Changes to a minibinder against a Sutterella sulfur carrier protein

The starting design is a 94-residue minibinder that lays two helices across the strands and neighbouring loops of its target, the molybdopterin synthase sulfur carrier subunit from unclassified Sutterella. All structures and outcomes here are predictions, with no laboratory measurements behind them.

Target sequence: MKIEVKYFALLREAVAVDSETIELEAAAATVNDVREKLCEDPSRRTAFETVKRIRAAVNGEMAPMTAEVKDGDVVAFFPPVTGG

Starting design: SPEQDRKTLEFIKKMLKSLKRIGISLIRRARAAQAQGLSAELKQSVREWLSDSRAQVENAQNHMKKLGPDAELIRGIADVRANLRELEKLLAAS

Folding the sequences together gives this model.
Amino acid sequence: MKIEVKYFALLREAVAVDSETIELEAAAATVNDVREKLCEDPSRRTAFETVKRIRAAVNGEMAPMTAEVKDGDVVAFFPPVTGG
Amino acid sequence: SPEQDRKTLEFIKKMLKSLKRIGISLIRRARAAQAQGLSAELKQSVREWLSDSRAQVENAQNHMKKLGPDAELIRGIADVRANLRELEKLLAAS
Repeated sequence: MKIEVKYFALLREAVAVDSETIELEAAAATVNDVREKLCEDPSRRTAFETVKRIRAAVNGEMAPMTAEVKDGDVVAFFPPVTGG
Repeated sequence: SPEQDRKTLEFIKKMLKSLKRIGISLIRRARAAQAQGLSAELKQSVREWLSDSRAQVENAQNHMKKLGPDAELIRGIADVRANLRELEKLLAAS
């Protein structure tokens, strides 16, 4: 399956790209599986480990790391913002 | 790329609409609970929403800073910010 990934805020700066496409070999996958696939790249792993409590959204809706993803989905990752 | 910029814009628009809908629901729940105080669960839901909403407002503003204004993003930001102010007040009063 193909997943489009988008990065926002501090996470986007750490990864240095706005978006990328990945392929998962599994027929069933979760947001966490997408994150783990991205983290096979050491620079991505470092970014995800440095930015705490990363939030995710699937197709514009907030989603937990356990949420199912499907072929062609858009998954966004971004840090929380505190201090308002 | 222009194609990716367009997809990012549409994603942010969807996020702001979703956050507005959730914010309205949280406001209703918080107002209903004012007399007895907000539960720990509801307080946590509001805090997470505040954090997510601030992030998406920032993303929308950064997008427009780079690519110019967008009427739907401006409206979405305003709507989410109105909910954000109300939930901050309700959380502080709890």

On the binder's first helix, Phe11 and Met15 cover a largely nonpolar target patch that includes Phe8, Ala57, Met62 and Phe78. The second helix runs alongside and reaches the target loop around Val81. Salt bridges tie the binder to target Glu4, Arg55 and Glu61. Each mutant is made from and compared with the baseline, meaning the best design so far.

1. What does Q4R do near the start of the first helix? Prediction: the mutant ranks far worse. Binder Gln4 hydrogen-bonds to target Glu4, Lys6 and Ser19, but with arginine the binder cannot be placed reliably. A longer, positive side chain may fit poorly beside the target's Lys6.

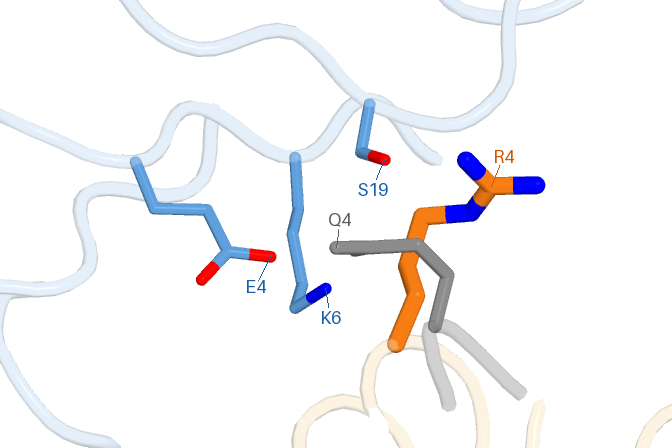
Q4R beside target Glu4, Lys6 and Ser19, with the old side chain in gray, the new one in orange and target residues in blue. Each close-up shows one of several predicted models, with close polar atoms joined by dashes; the text counts only contacts that most of the models share.

2. How does S51G fare on the second helix? Prediction: predicted affinity rises sharply. Binder Ser51 rests against target Pro80 and hydrogen-bonds to the backbone of Val81. Glycine bonds to that same valine backbone to backbone. Removing the side chain probably lets the helix sit closer to the target loop. S51G joins the baseline.

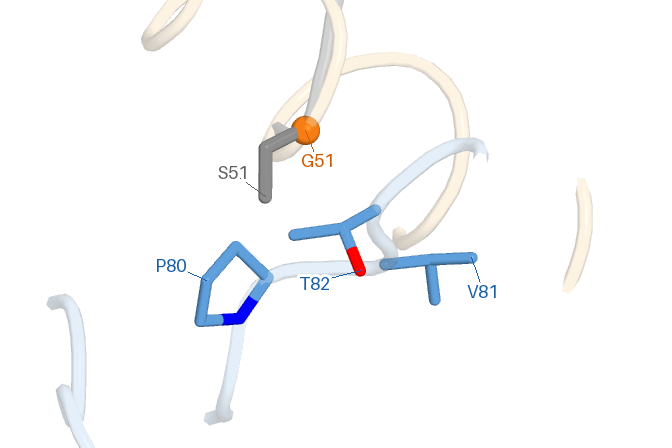
S51G with target Pro80, Val81 and Thr82.

3. What follows from M15K? Prediction: the design ranks much worse. Binder Met15 lies among target Ala57, Gly60, Glu61, Met62 and Phi78, whereas the lysine mutant has no dependable arrangement on the target. Lysine is similarly long and flexible, but burying its charged tip in this mostly nonpolar site is likely to be costly.

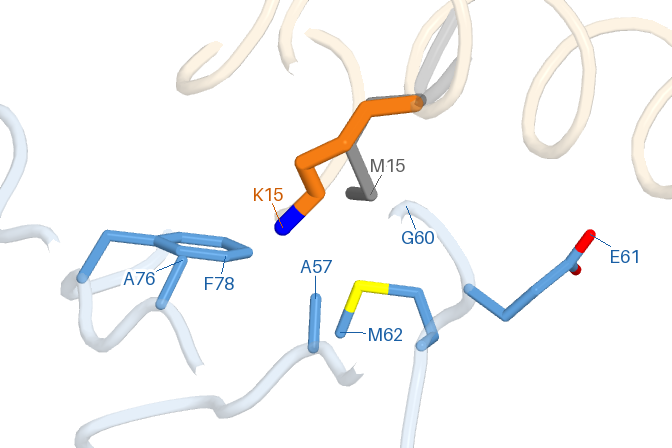
M15K overlaid on the earlier design's pose, with target Ala57, Gly60, Glu61, Met62, Ala76 and Phe78.

4. What happens when N59E adds a negative charge to the binder? Prediction: there is a large rise in predicted affinity. Binder Asn59 touches target Phe8. Glutamate keeps that contact, hydrogen-bonds to the backbone of target Ala9 and forms a salt bridge with target Arg12, which plausibly anchors this part of the helix. Elsewhere, binder Gln56 gains contact with target Phe8 as binder Thr8 and Ile12 lose it, and binder Glu58 meets target Val81. N59E is carried forward with S51G.

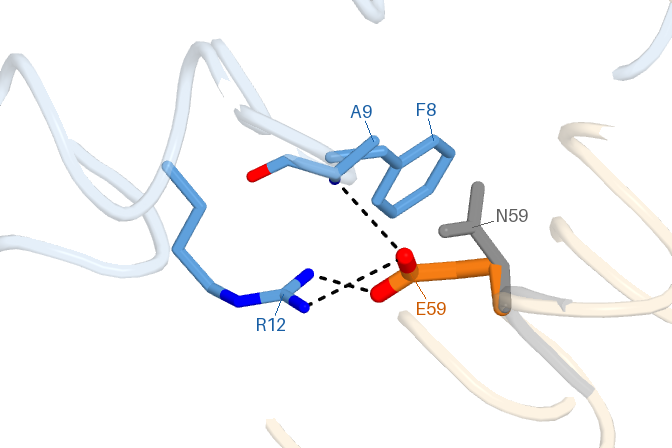
N59E with target Phe8, Ala9 and Arg12.

5. How does the design respond to F11T? Prediction: predicted affinity falls steeply. The ring of binder Phe11 spans target Phe8, Ala57, Asn59, Gly60, Val74 and Ala76, of which threonine reaches only Phe8. Other first-helix contacts go too, including the hydrogen bond from binder Gln4 to target Glu4. Threonine seems too small to cover the patch and hold the helix in place.

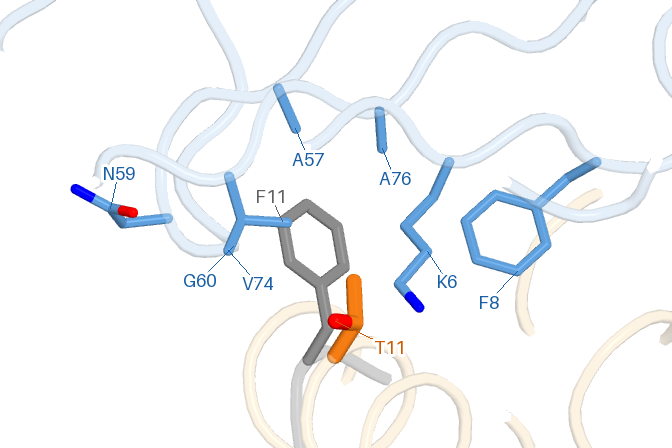
F11T amid target Lys6, Phe8, Ala57, Asn59, Gly60, Val74 and Ala76.

6. What is the effect of Q36A? Prediction: the ranking stays about the same. Binder position 36 lies far along the first helix, where neither glutamine nor alanine makes lasting contact with the target. That probably explains the indifference, and the baseline keeps Gln36.

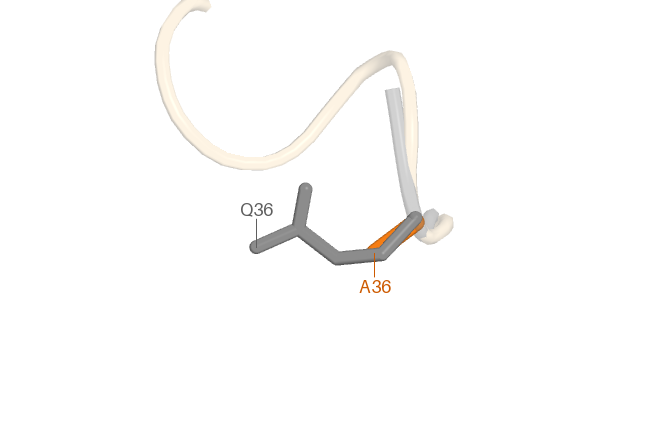
Q36A, with no target residue near enough to draw.

7. Where does L19F leave the design? Prediction: it ranks worse. Binder Leu19 only grazes target Met62. Phenylalanine makes fuller contact with it, but the salt bridge between binder Glu48 and target Arg55 disappears. The bulkier ring may disturb the neighbouring helix's fit by more than the new contact repays.

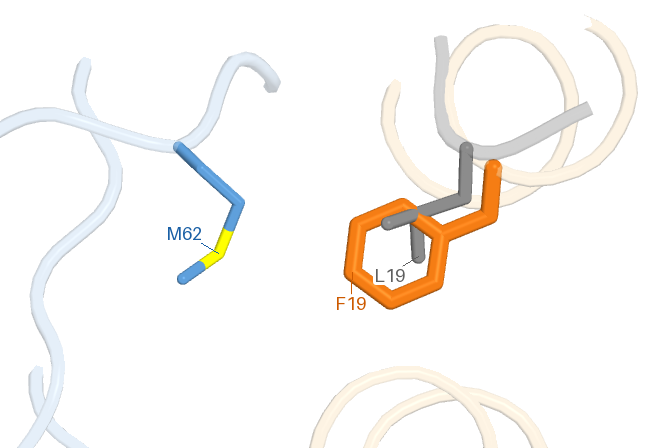
L19F beside target Met62.

8. What comes of A55M on the second helix? Prediction: predicted affinity falls. Binder Ala55 touches target Phe78, and methionine reaches Ala9 and Val81 as well. Binder Ile12, Ser18 and Ile22 also gain contacts. The losses, however, include the backbone hydrogen bond between binder Gly51 and target Val81, suggesting that the larger side chain props the helix away from the loop.

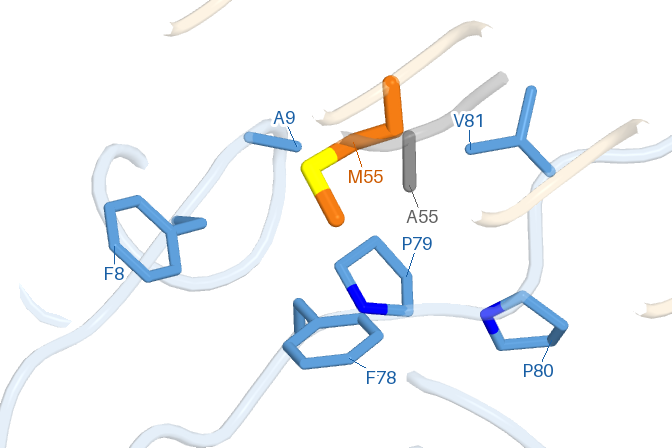
A55M with target Phe8, Ala9, Phe78, Pro79, Pro80 and Val81.

9. How does M15H compare with the baseline? Prediction: it ranks far worse. Binder Met15 fits between target Ala57, Phe78 and the loop from Gly60 to Met62, while histidine leaves the binder's placement uncertain. Taken with the lysine mutant, this suggests that the site prefers a pliable, nonpolar side chain to a polar or charged one.

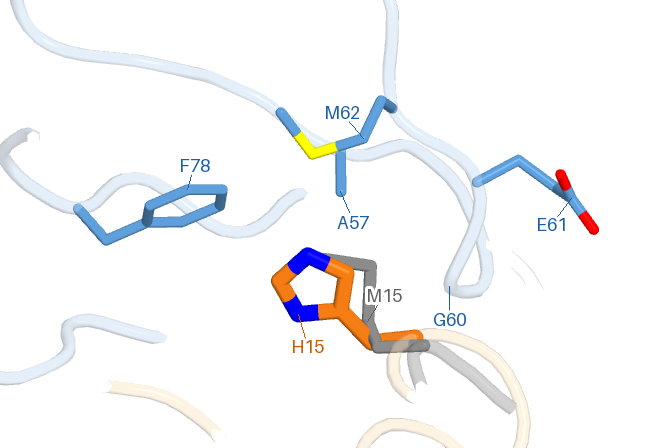
M15H among target Ala57, Gly60, Glu61, Met62 and Phe78.

10. What does reversing a charge with E48R do? Prediction: predicted affinity falls a long way. Binder Glu48 forms a salt bridge with target Arg55, and the mutant yields no trustworthy model of the complex. The likely cause is that an attractive pair becomes a repulsive one, with arginine facing arginine.

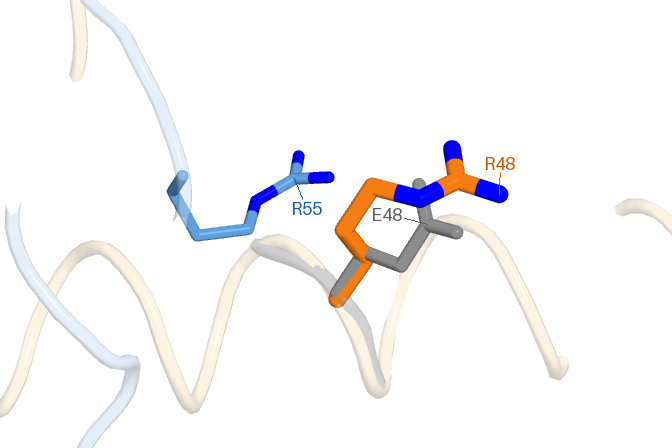
E48R overlaid on the earlier design's pose, with target Arg55.

11. How does R21L turn out? Prediction: the mutant ranks much worse. Binder Arg21, on the first helix, pairs with the negative charge of target Glu61. With leucine, no reliable binding arrangement emerges. A short hydrocarbon side chain cannot make that salt bridge, which may be needed to orient the helix.

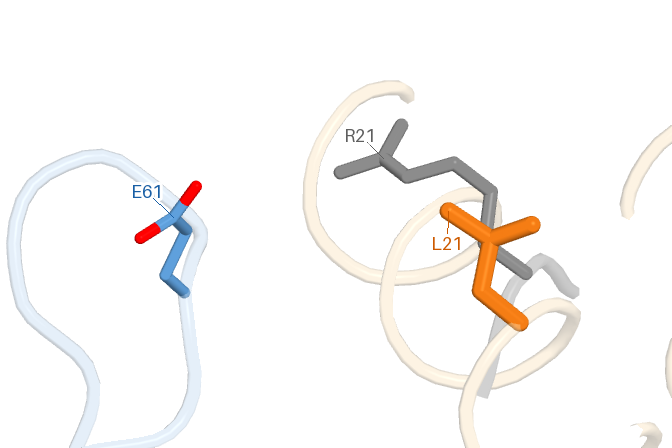
R21L beside target Glu61.

12. What does Q4M bring? Prediction: a fall in predicted affinity. Methionine lies against target Glu4 and Ser19 but gives up the hydrogen bonds that binder Gln4 makes with them and with Lys6. A new contact between binder Ala55 and target Val81 does not make up the difference. Together with Q4R, this points to a preference for a neutral, polar side chain here.

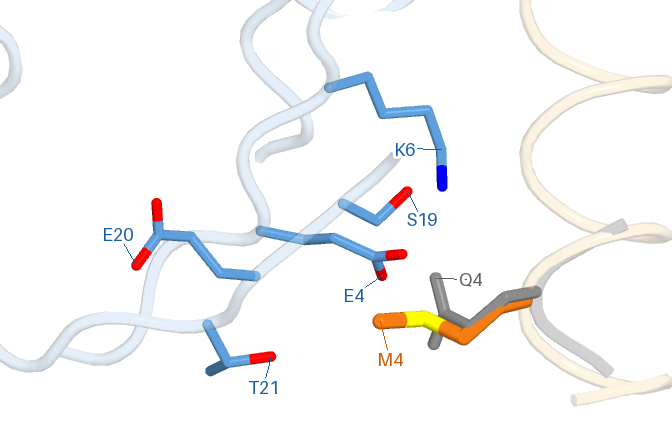
Q4M with target Glu4, Lys6, Ser19, Glu20 and Thr21.

13. What happens with Q56F? Prediction: the mutant ranks better. Binder Gln56 touches target Phe8, while phenylalanine meets both Phe8 and Phe78, and an aromatic ring probably suits these neighbours better than an amide does. Binder Thr8 and Ile12 regain target Phe8, though Thr8 no longer leans on target Lys6. Binder Asp52 picks up target Phe78 as binder Met15 loses it. The baseline becomes S51G+N59E+Q56F.

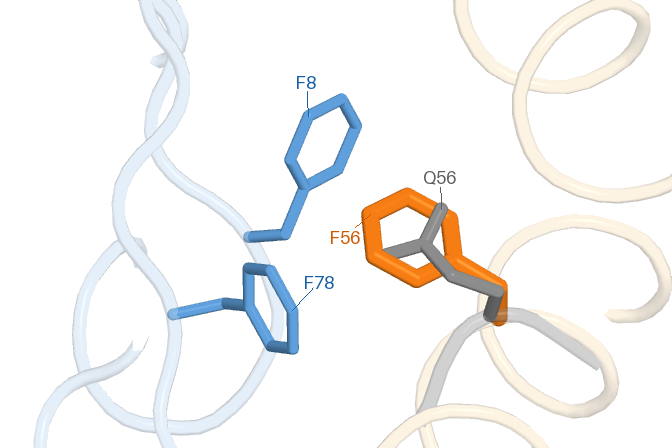
Q56F with target Phe8 and Phe78.

14. How does A55M fare now that binder Phe56 sits next to it? Prediction: it again ranks worse. Binder Ala55 now touches target Phe78 and Val81, and methionine adds Phe8 and Ala9. Yet binder Gly51 loses its hydrogen bond to target Val81, binder Arg54 leaves that valine, and binder Asp52 leaves target Phe78. On both baselines, extra bulk appears to prevent a close fit to the loop.

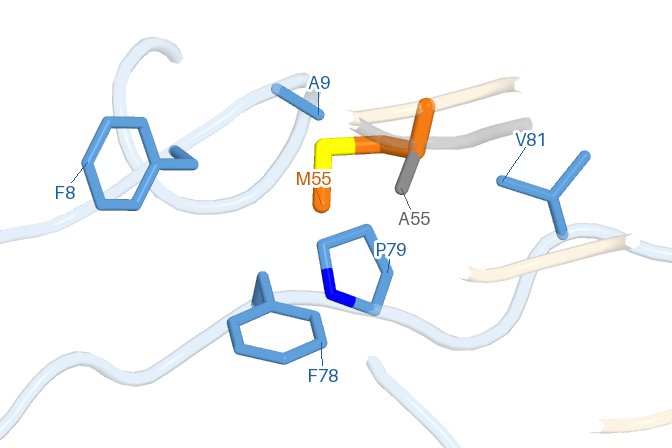
A55M with target Phe8, Ala9, Phe78, Pro79 and Val81.

15. What is the result of E59F? Prediction: predicted affinity falls sharply. Binder Glu59 engages target Phe8, the Ala9 backbone and Arg12, whereas the mutant cannot be positioned with confidence. A ring could in principle lie against target Phe8, but it offers neither the hydrogen bond nor the salt bridge, and those seem to be what this site rewards.

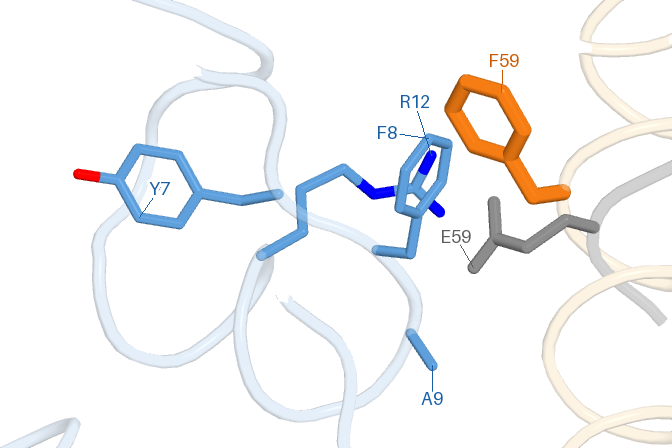
E59F with target Tyr7, Phe8, Ala9 and Arg12.

16. What does a second glycine, from D52G, do beside binder Gly51? Prediction: the design ranks far worse. Binder Asp52 forms a salt bridge with target Arg55 and touches Met62 and Phe78, while glycine merely brushes Val81. The binder shifts, its Glu48 finds target Arg53, and its first helix loses contacts with target Phe8 and Met62. The aspartate probably holds the interface in register, and consecutive glycines may also loosen the helix.

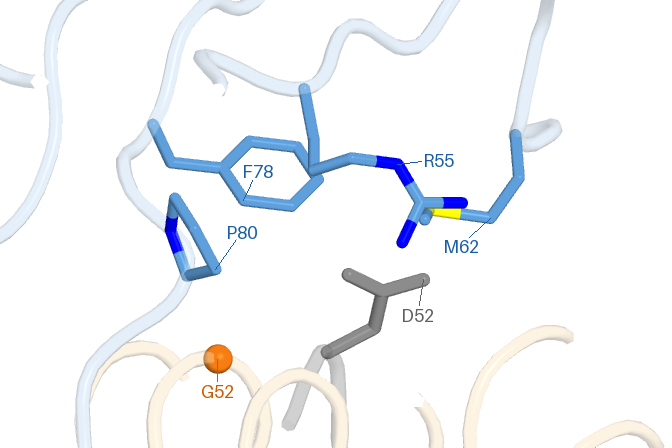
D52G with target Arg55, Met62, Phe78 and Pro80.

17. How does E58L compare? Prediction: predicted affinity is essentially unchanged. Glutamate and leucine at binder position 58 both rest against target Val81, so the contact seems to need only some side-chain carbon, whatever the charge. Glu58 stays in the baseline.

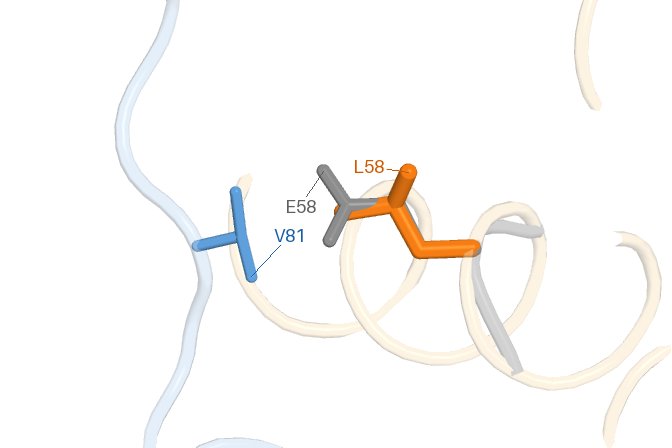
E58L beside target Val81.

18. What follows from G51Y? Prediction: a large fall in predicted affinity. Tyrosine lies against target Pro80, but the backbone hydrogen bond from binder position 51 to target Val81 is gone. Binder Arg54 also loses target Val81 and Gly83, and binder Asp52 loses target Phe78. With glycine ahead of both serine and tyrosine, there appears to be little room for a side chain here.

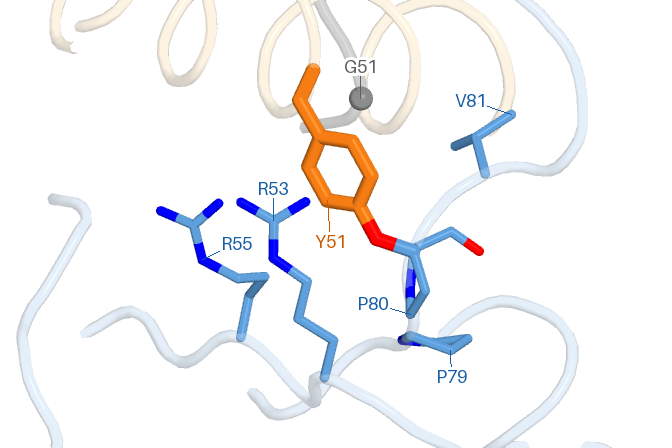
G51Y with target Arg53, Arg55, Pro79, Pro80 and Val81.

19. What does I12V do on the first helix? Prediction: the mutant ranks about level with the baseline. Valine is one carbon smaller than binder Ile12 but still reaches target Phe8, so that carbon seems to add little. The change is not carried forward.

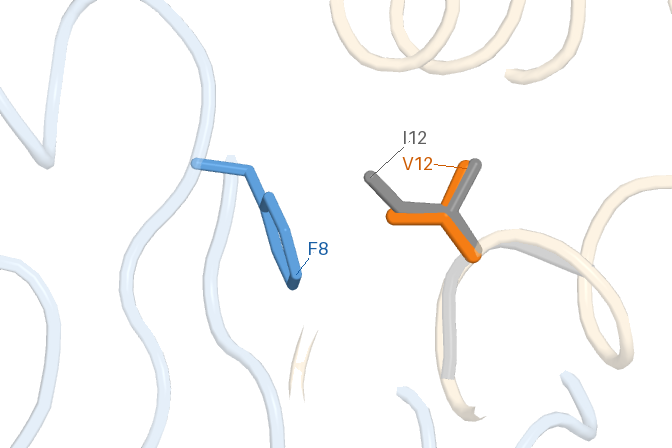
I12V beside target Phe8.

The best design overall is S51G+Q56F+N59E. It ranks far better than the starting design, and its interface is predicted with confidence.

Final design: SPEQDRKTLEFIKKMLKSLKRIGISLIRRARAAQAQGLSAELKQSVREWLGDSRAFVEEAQNHMKKLGPDAELIRGIADVRANLRELEKLLAAS

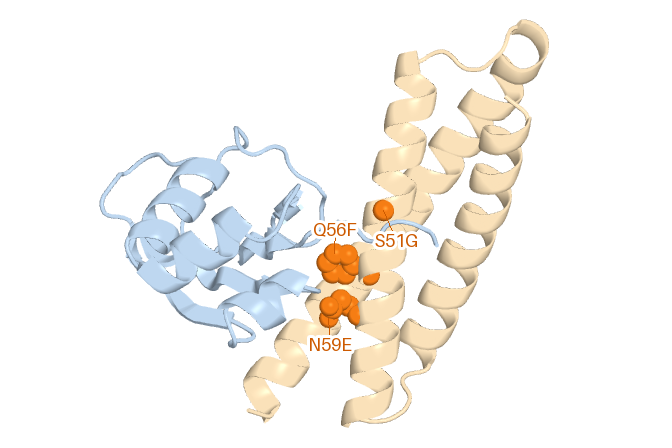
The whole final complex, with the target in pale blue, the binder in pale orange and the side chains that differ from the start as orange spheres.

What does this target want from a binder? The predictions favor a nonpolar centre: a broad ring at binder position 11, a flexible methionine at 15, and an aromatic side chain at 56 against target Phe8 and Phe78. Around it they favor matched charges, with binder Arg21 facing target Glu61, binder Glu48 and Asp52 facing target Arg55, and binder Glu59 reaching target Arg12 and the Ala9 backbone. At binder position 4, neutral, hydrogen-bonding glutamine does best of the residues tried.

Near the target's Val81 loop, the predictions favor small residues, glycine at binder position 51 and alanine at 55, apparently so that the backbones can bond directly. They disfavor bulk at those positions, a ring at 19, polar replacements at 11 or 15, and removing or reversing the charges named above. Extra contacts do not help in the mutants that also lose a salt bridge or the backbone hydrogen bond. Binder positions 12, 36 and 58 accept the changes tried with little effect on predicted affinity.